Reshaping a nanobody against a coral MADF domain-containing protein

An aspartate sat on a helix of the target, a MADF domain-containing protein from Acropora cervicornis, its negative charge flanked by hydrophobic side chains. A 118-residue nanobody faced this surface with its three binding loops, CDR1 to CDR3. All structures and binding outcomes here were computed, not measured.

Target: MNWTEDKDILLLKEMGGQGIFHYKAGSRERGAIWQVIASNLTCHKDLFEVTARGVRDRFMLLSRRYKLKTSRELKGSGTGGEELTEYEILIEDMIVLSEESDKKAE

Starting nanobody: EVQLQASGGGLVQPGGSLRLSCAASGINFYYSDTSWYRQAPGKQREVVATIYLSGRTKYQDSVEGRFTISRDMAKNTVYLQMNSLKPEDTAVYFCNADVYGVSGPNYWGQGTQVTVSS

Here is the predicted structure of the unmutated complex.
Amino acid sequence: MNWTEDKDILLLKEMGGQGIFHYKAGSRERGAIWQVIASNLTCHKDLFEVTARGVRDRFMLLSRRYKLKTSRELKGSGTGGEELTEYEILIEDMIVLSEESDKKAE
Amino acid sequence: EVQLQASGGGLVQPGGSLRLSCAASGINFYYSDTSWYRQAPGKQREVVATIYLSGRTKYQDSVEGRFTISRDMAKNTVYLQMNSLKPEDTAVYFCNADVYGVSGPNYWGQGTQVTVSS
């Protein structure tokens, strides 16, 4: 399995499209949506075979990686106004949604 | 069939305010990024404001602090509150929905004219 930024973008877009974080963390419904996401990505034009666990684990990795990166940049810089890439916009959005959904489940 | 219906344009004096609305049918804004664009005569269509899936917002520099994009998910409607209007804001304003998903489509509303003139 070989993840690329383009595949990461597709994953994040599919997560948004399926509304994964409308459902409670750990629920049967969210588990079913991870399965749909994996199925749709596997059937996509640039076919790469992924599982529900694989896509969920990928998101968790991207989330941790991005949070660490942004924490270090905030501490080290006072400069303004940098443009976010498409990937950065998507991962930030999905992290916000994930955290809001997980708070409701508590 | 997907339809985006933009409304709320009009003629206003400099310093005035208008509120644009974009109501959707056939799609749910809860699954899209939604943007307002504008096009002045003889110019390219440009993005003015975006509200992302999470509710985060981004604005063109020339309108930041004056314009506010918001959404009402119960009404499936996105708004653009335009304050402190200037003649250079004169344009046709369009709403756009970029639907999430692997094959997520992009939809445009009809334009609504905003004219700022003394």

Numbering is sequential along each chain. Every change was made in the nanobody, and each variant was built on and compared with the baseline, the best design up to then.

1. In terms of binding the target, p.Asp33Asn with p.Tyr52His presumably made the nanobody inferior to the baseline. Asn33 in CDR1 removed a negative charge near target Asp93, which should have helped. However, Tyr52 in CDR2 had rested against target Ile89 and Asp93, and the smaller histidine reached only Ile89. Nanobody Leu53 also lost its backbone hydrogen bond to Asp93.

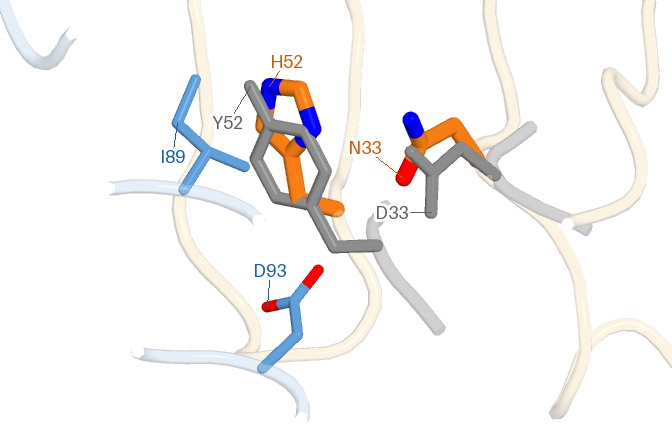
p.Tyr52His and p.Asp33Asn beside target Ile89 and Asp93, with old side chains gray, new ones orange and target residues blue. Here and below, any dashes link polar atoms that lie close in one sampled model; the discussion ignores those that don't recur across predictions.

2. The pair p.Tyr31Leu and p.Tyr100Phe left the nanobody a far weaker predicted binder. Tyr31 had leaned on target His22, and Tyr100 in CDR3 on target Lys13, Gly16 and Leu90. The variant could not be placed reliably, so whether the lost ring at 31 or either lost hydroxyl mattered remained unknown.

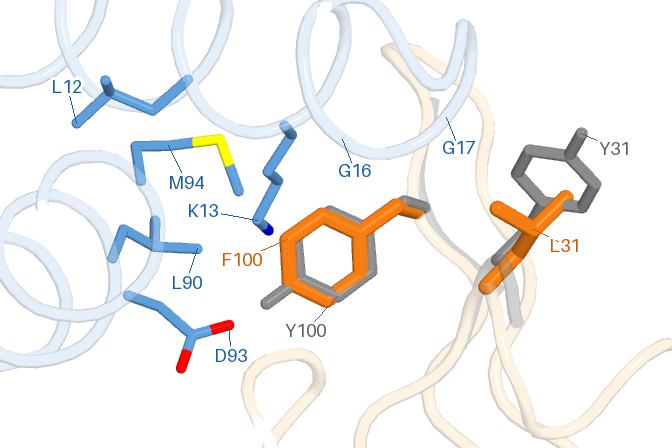
p.Tyr100Phe and p.Tyr31Leu with target Lys13, Gly16, Leu90 and Asp93.

3. Placed in the baseline, p.Asn28Asp, p.Tyr30Arg and p.Val102Ile shifted predicted binding favorably. Ile102 kept valine's backbone hydrogen bond and its contacts with target Glu14 and His44, while its extra carbon extended the packing to Asn40 and Leu41. That plausibly outweighed Arg30 giving up tyrosine's hydrogen bond to target His22. Position 28 made no lasting contact either way. All three changes were carried forward.

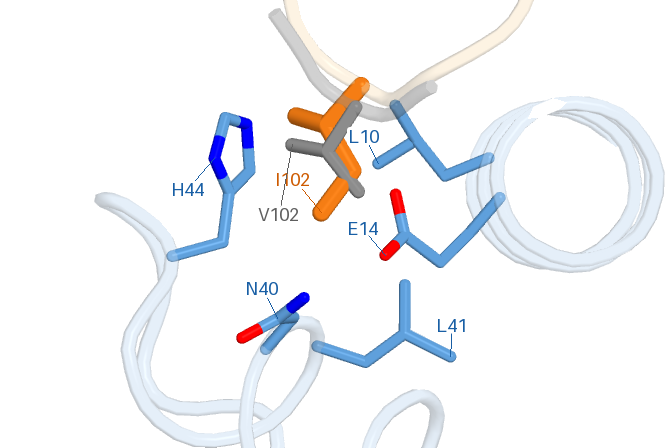
p.Val102Ile among target Glu14, Asn40, Leu41 and His44.

4. For target binding, p.Ser54Gly with p.Tyr100Thr presumably made the nanobody inferior to the baseline. Ser54 had hydrogen-bonded to target Asp93 through both backbone and hydroxyl, and touched Val96 and Leu97; glycine retained only the backbone bond. Thr100 gained a hydrogen bond to the backbone of target Lys13 but no longer covered Gly16 or Leu90. Shortening both side chains probably sacrificed too much packing.

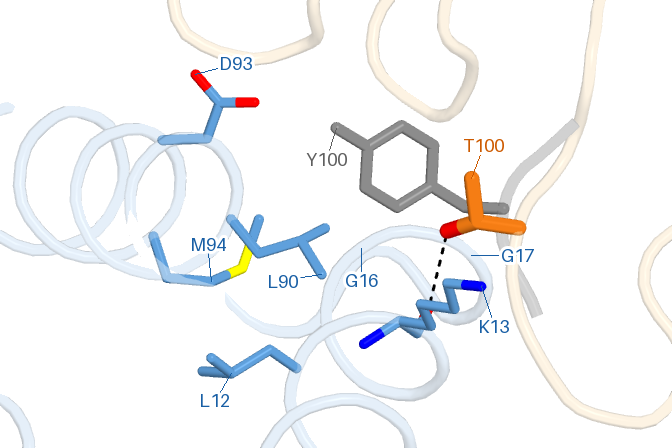
p.Tyr100Thr with target Lys13, Gly16 and Leu90.

5. Together, p.Tyr52His, p.Ile102Val and p.Gly104Asp yielded a much weaker binder in the model. No dependable arrangement emerged. The changes shrank the side chains lying against target Ile89 and Leu41, and put a charge at a CDR3 position without steady contact, near a largely acidic site.

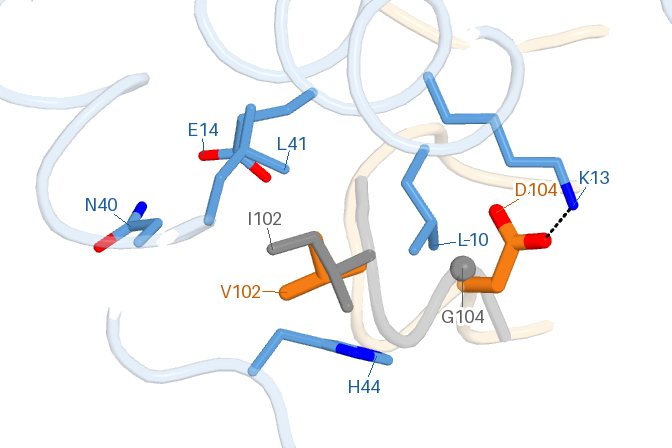
p.Ile102Val and p.Gly104Asp with target Lys13, Glu14, Leu41 and His44.

6. Introducing p.Tyr52Thr, p.Gly101Ser and p.Ile102Val shifted predicted binding very unfavorably. Gly101 had been hydrogen-bonded, backbone to backbone, with target Lys13, a close approach that any side chain might hinder. With the complex unresolved and positions 52 and 102 also trimmed, this remained conjecture.

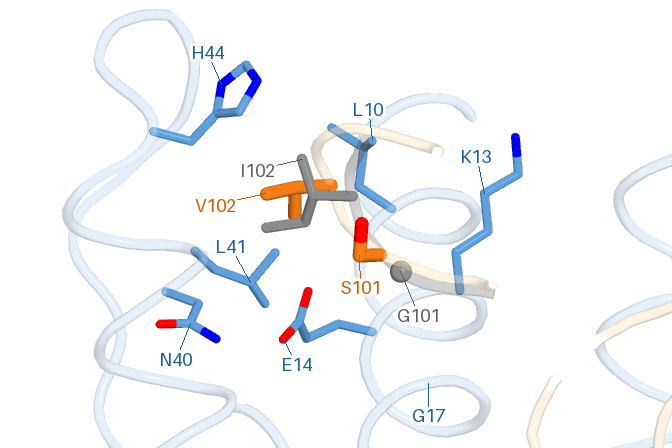
p.Ile102Val and p.Gly101Ser near target Lys13, Glu14 and Leu41.

7. As a binder, the variant with p.Tyr31Phe and p.Leu53Val was presumably inferior to the baseline. Lacking a hydroxyl, the ring at 31 left target Gly19 and His22 for hydrophobic Leu97. The shorter Val53 still touched target Leu97, but lost leucine's contact with Gly16 and its backbone hydrogen bond to Asp93. Even conservative replacements apparently disturbed the fit.

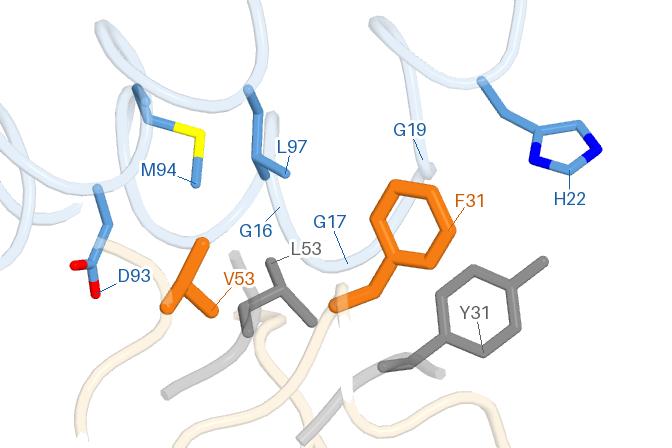
p.Leu53Val and p.Tyr31Phe with target Gly16, His22, Asp93 and Leu97.

8. The changes p.Leu53Pro and p.Lys58Asn left a far weaker predicted binder. Proline has no backbone NH to donate, so it probably could not reproduce Leu53's hydrogen bond to target Asp93. Lys58 had no steady partner in this baseline. The variant's placement was too uncertain to confirm a cause.

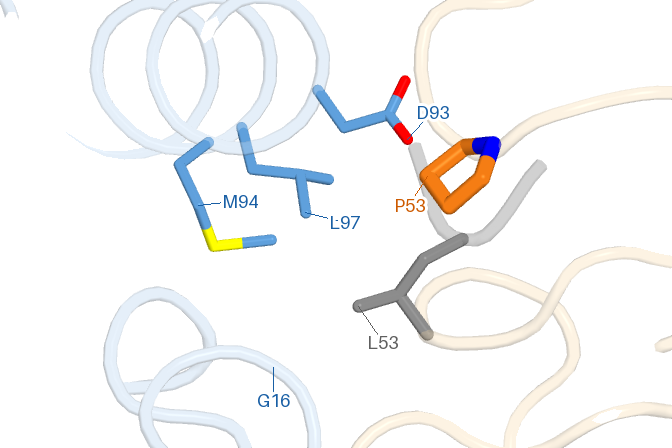
p.Leu53Pro with target Gly16, Asp93 and Leu97.

9. Added to the baseline, p.Tyr52Lys, p.Ser54Tyr and p.Ile102Leu moved computed binding sharply downward. No credible complex was found. Tyrosine may have crowded the spot where serine met target Asp93, but the ring against target Ile89 was also gone, and the side chain beside Leu41 branched differently.

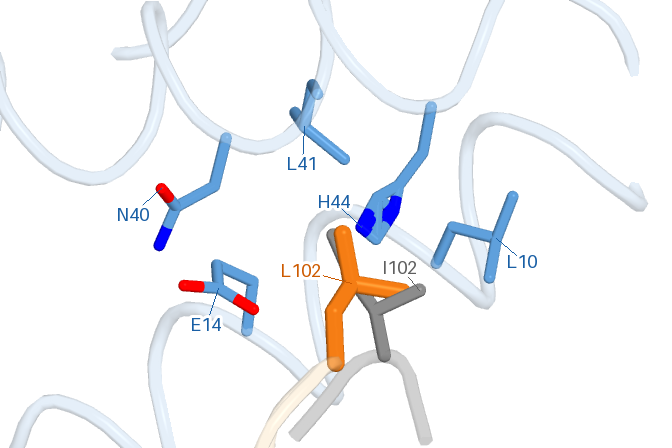
p.Ile102Leu with target Glu14, Asn40, Leu41 and His44.

10. In binding the target, p.Asp33Val with p.Pro105Thr presumably made the nanobody superior to the baseline. Valine only grazed target Asp93, so any benefit likely came from removing charge repulsion. Position 105 in CDR3 stayed out of steady contact. Nanobody Arg30 gained a salt bridge to target Glu100, and Tyr31 reached Leu97, although some other packing lapsed. The pair joined the baseline.

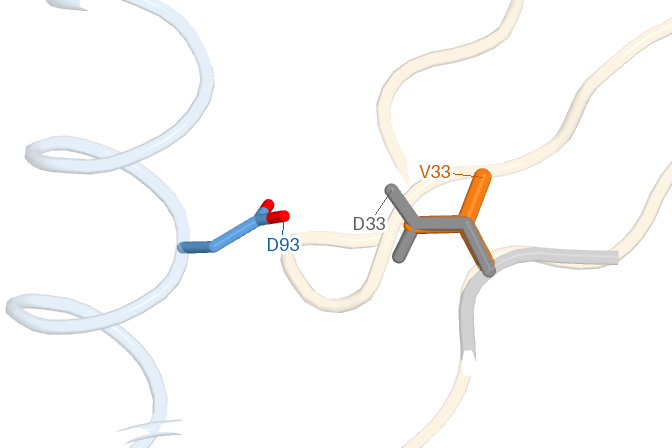
p.Asp33Val beside target Asp93.

11. Combining p.Tyr52His and p.Ile102Val left the nanobody a much weaker predicted binder. His52 still touched target Ile89, but Val102 lost the backbone hydrogen bond to target Glu14 and the packing against Asn40, Leu41 and His44. Valine had held that bond in the starting design, so the loss may have reflected both changes acting together.

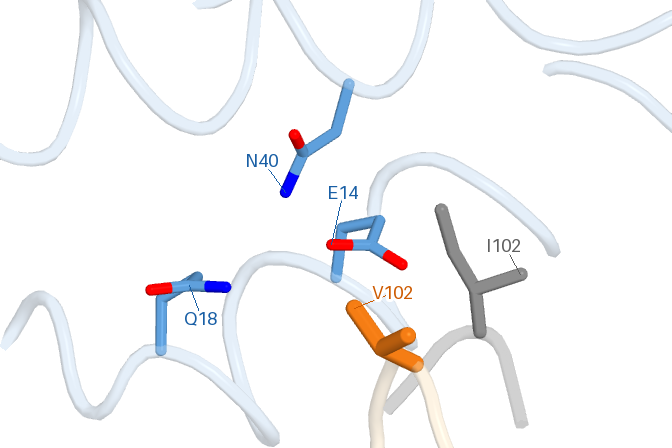
p.Ile102Val with target Glu14, Gln18 and Asn40, the old binder laid onto the new pose.

12. Placed in the baseline, p.Thr34Met and p.Asp98Glu shifted computed binding favorably. Neither position, in CDR1 and CDR3 respectively, steadily touched the target before or after, so their own contacts offered no explanation. They may have resettled the loops, since nanobody Asp28 now hydrogen-bonded to target His22 and Arg30 lay against Leu97. Both were kept.

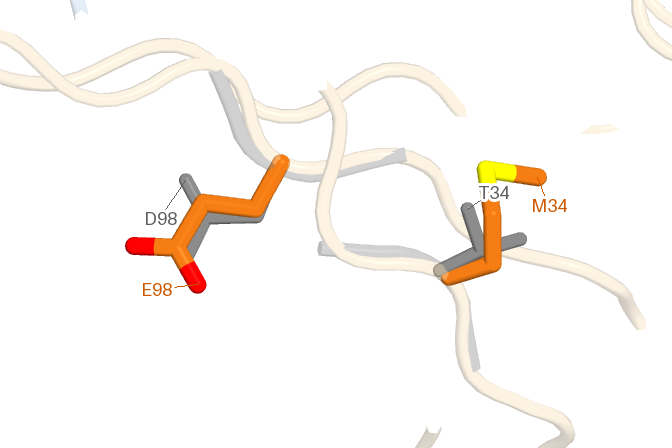
p.Thr34Met and p.Asp98Glu, with no target residue close enough to draw.

13. For target binding, p.Tyr31Met, p.Leu53Arg and p.Ser54Gly presumably made the nanobody far inferior to the baseline. Tyr31 had by now spanned target Gly16, Gly19, His22 and Leu97, hydrogen-bonding to the backbone of Phe21 and His22; methionine touched only Gly19. Arg53 formed a salt bridge with target Asp93 but abandoned Leu97, and Gly54 retained just its backbone bond. The new charge pair evidently could not cover these losses.

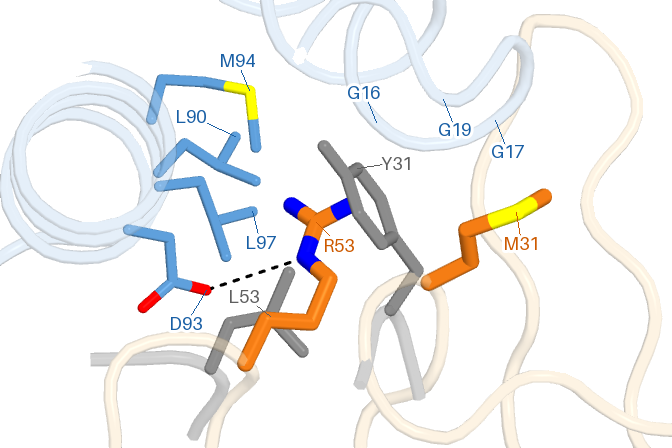
p.Tyr31Met and p.Leu53Arg with target Gly19, Asp93 and Leu97.

14. The pair p.Ser54His and p.Tyr100Glu produced a far weaker modelled binder. Both original hydroxyls had hydrogen-bonded to target Asp93, and Tyr100's packing had grown to include Met94. The variant found no reliable position; histidine may have been too bulky, and glutamate may have been repelled by Asp93.

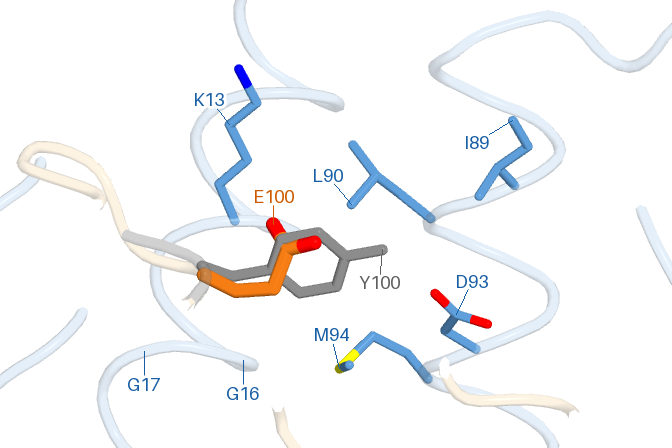
p.Tyr100Glu with target Lys13, Leu90, Asp93 and Met94.

15. Introducing p.Asp28Ser and p.Leu53Trp shifted predicted binding very unfavorably. Ser28 lost aspartate's hold on target His22. Tryptophan kept the backbone bond to target Asp93 and spread onto Gly16, Leu90 and Met94, but nanobody Tyr31 and Tyr100 both lost touch with Gly16. The large ring may simply have displaced its neighbors.

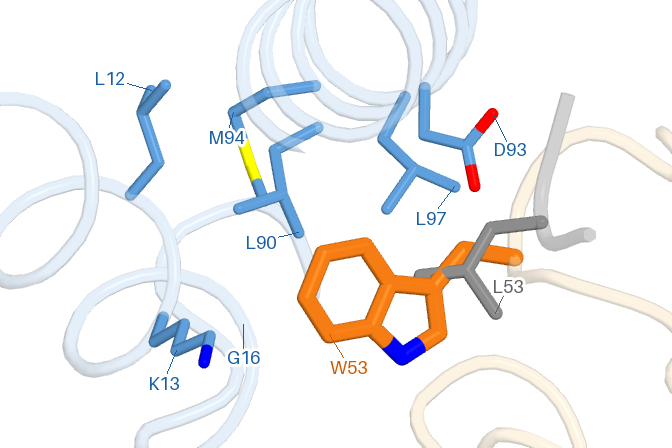
p.Leu53Trp with target Gly16, Leu90, Asp93, Met94 and Leu97.

16. As a binder, the variant with p.Tyr31Thr and p.Tyr52Phe was presumably inferior to the baseline. Thr31 touched only target Gly17, the nanobody shifted position, and its Asp28 parted from target His22. Phe52 kept target Ile89 and added Asp93, which made the loss of Tyr31's packing and hydrogen bonds the likelier cause.

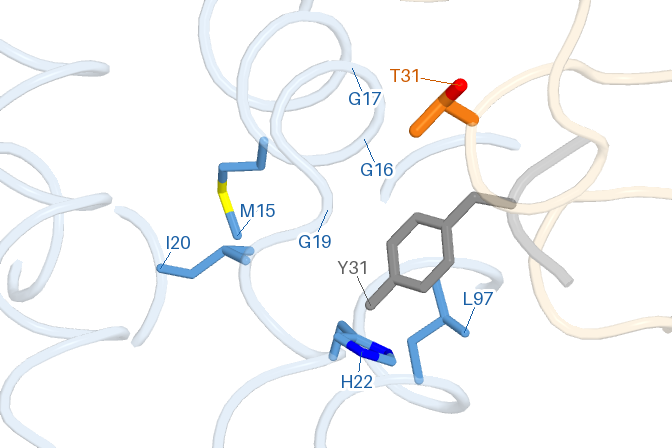
p.Tyr31Thr with target Gly17, Gly19, His22 and Leu97.

17. Together, p.Tyr52Ile and p.Tyr100Glu left a much weaker predicted binder. Ile52 traded target Ile89 for Asp93. The nanobody's new Glu100 merely brushed target Lys13, Gly16 and Gly17, forming no salt bridge with the lysine. A carboxylate seemed a poor substitute for a ring that had covered target Leu90 and Met94 and hydrogen-bonded to Asp93.

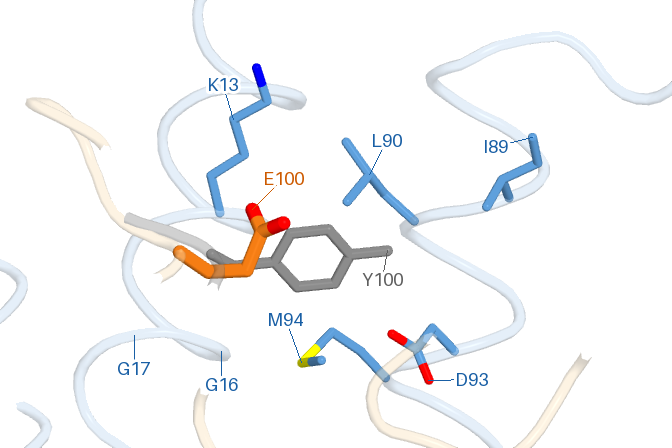
p.Tyr100Glu with target Lys13, Gly16, Gly17 and Asp93.

18. Added to the baseline, p.Gly101Ile and p.Ile102Arg moved computed binding sharply downward. The originals had held target Lys13 and Glu14 through backbone hydrogen bonds, with Ile102 also packed against Leu10, Asn40, Leu41 and His44. No trustworthy complex emerged, perhaps because position 101 was crowded and a charge faced the leucines.

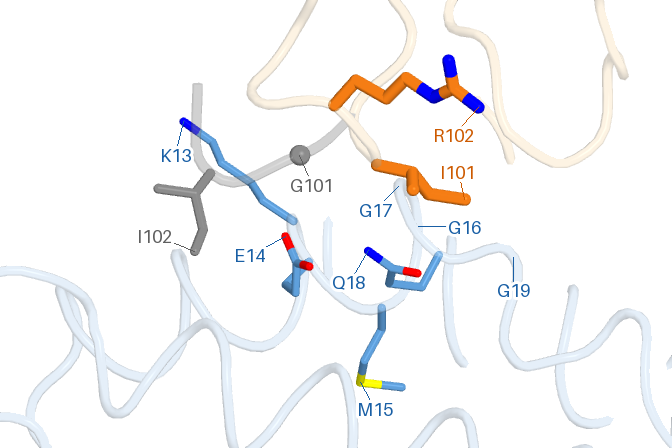
p.Ile102Arg and p.Gly101Ile near target Lys13, Glu14 and Gly17, the variant laid onto the earlier design's pose.

Variant 12 was the best overall, with a confidently modelled interface and far better predicted binding than the start. It carried p.Asn28Asp, p.Tyr30Arg, p.Asp33Val, p.Thr34Met, p.Asp98Glu, p.Val102Ile and p.Pro105Thr.

Final nanobody: EVQLQASGGGLVQPGGSLRLSCAASGIDFRYSVMSWYRQAPGKQREVVATIYLSGRTKYQDSVEGRFTISRDMAKNTVYLQMNSLKPEDTAVYFCNAEVYGISGTNYWGQGTQVTVSS

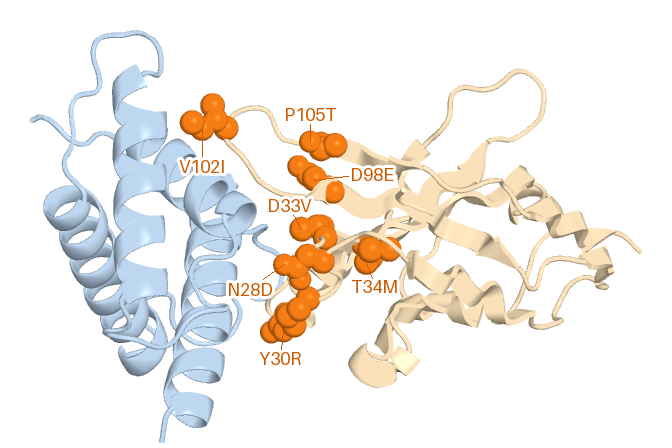
The final complex, target pale blue and nanobody pale orange, with side chains that differ from the start as orange spheres.

Because changes always came in groups, the preferences at single positions remained inferences. The predictions favored surrounding target Asp93 with hydrogen-bond donors: the backbone of Leu53, a small hydroxyl-bearing Ser54, and Tyr100, with uncharged valine nearby at 33. They favored tyrosines at 31, 52 and 100, lying respectively against the target's His22 loop, Ile89, and the patch around Gly16 and Leu90. Leucine at 53 suited target Leu97, glycine at 101 suited the approach to target Lys13, and isoleucine at 102 suited the surface around target Leu41. At the edges, nanobody Asp28 met target His22, while Arg30, Arg56 and Lys58 paired with target Glu100, Glu92 and Glu83. The predictions argued against acids near Asp93, proline at 53, extra bulk at 53, 54 or 101, and trading a well-packed side chain for a smaller or charged one.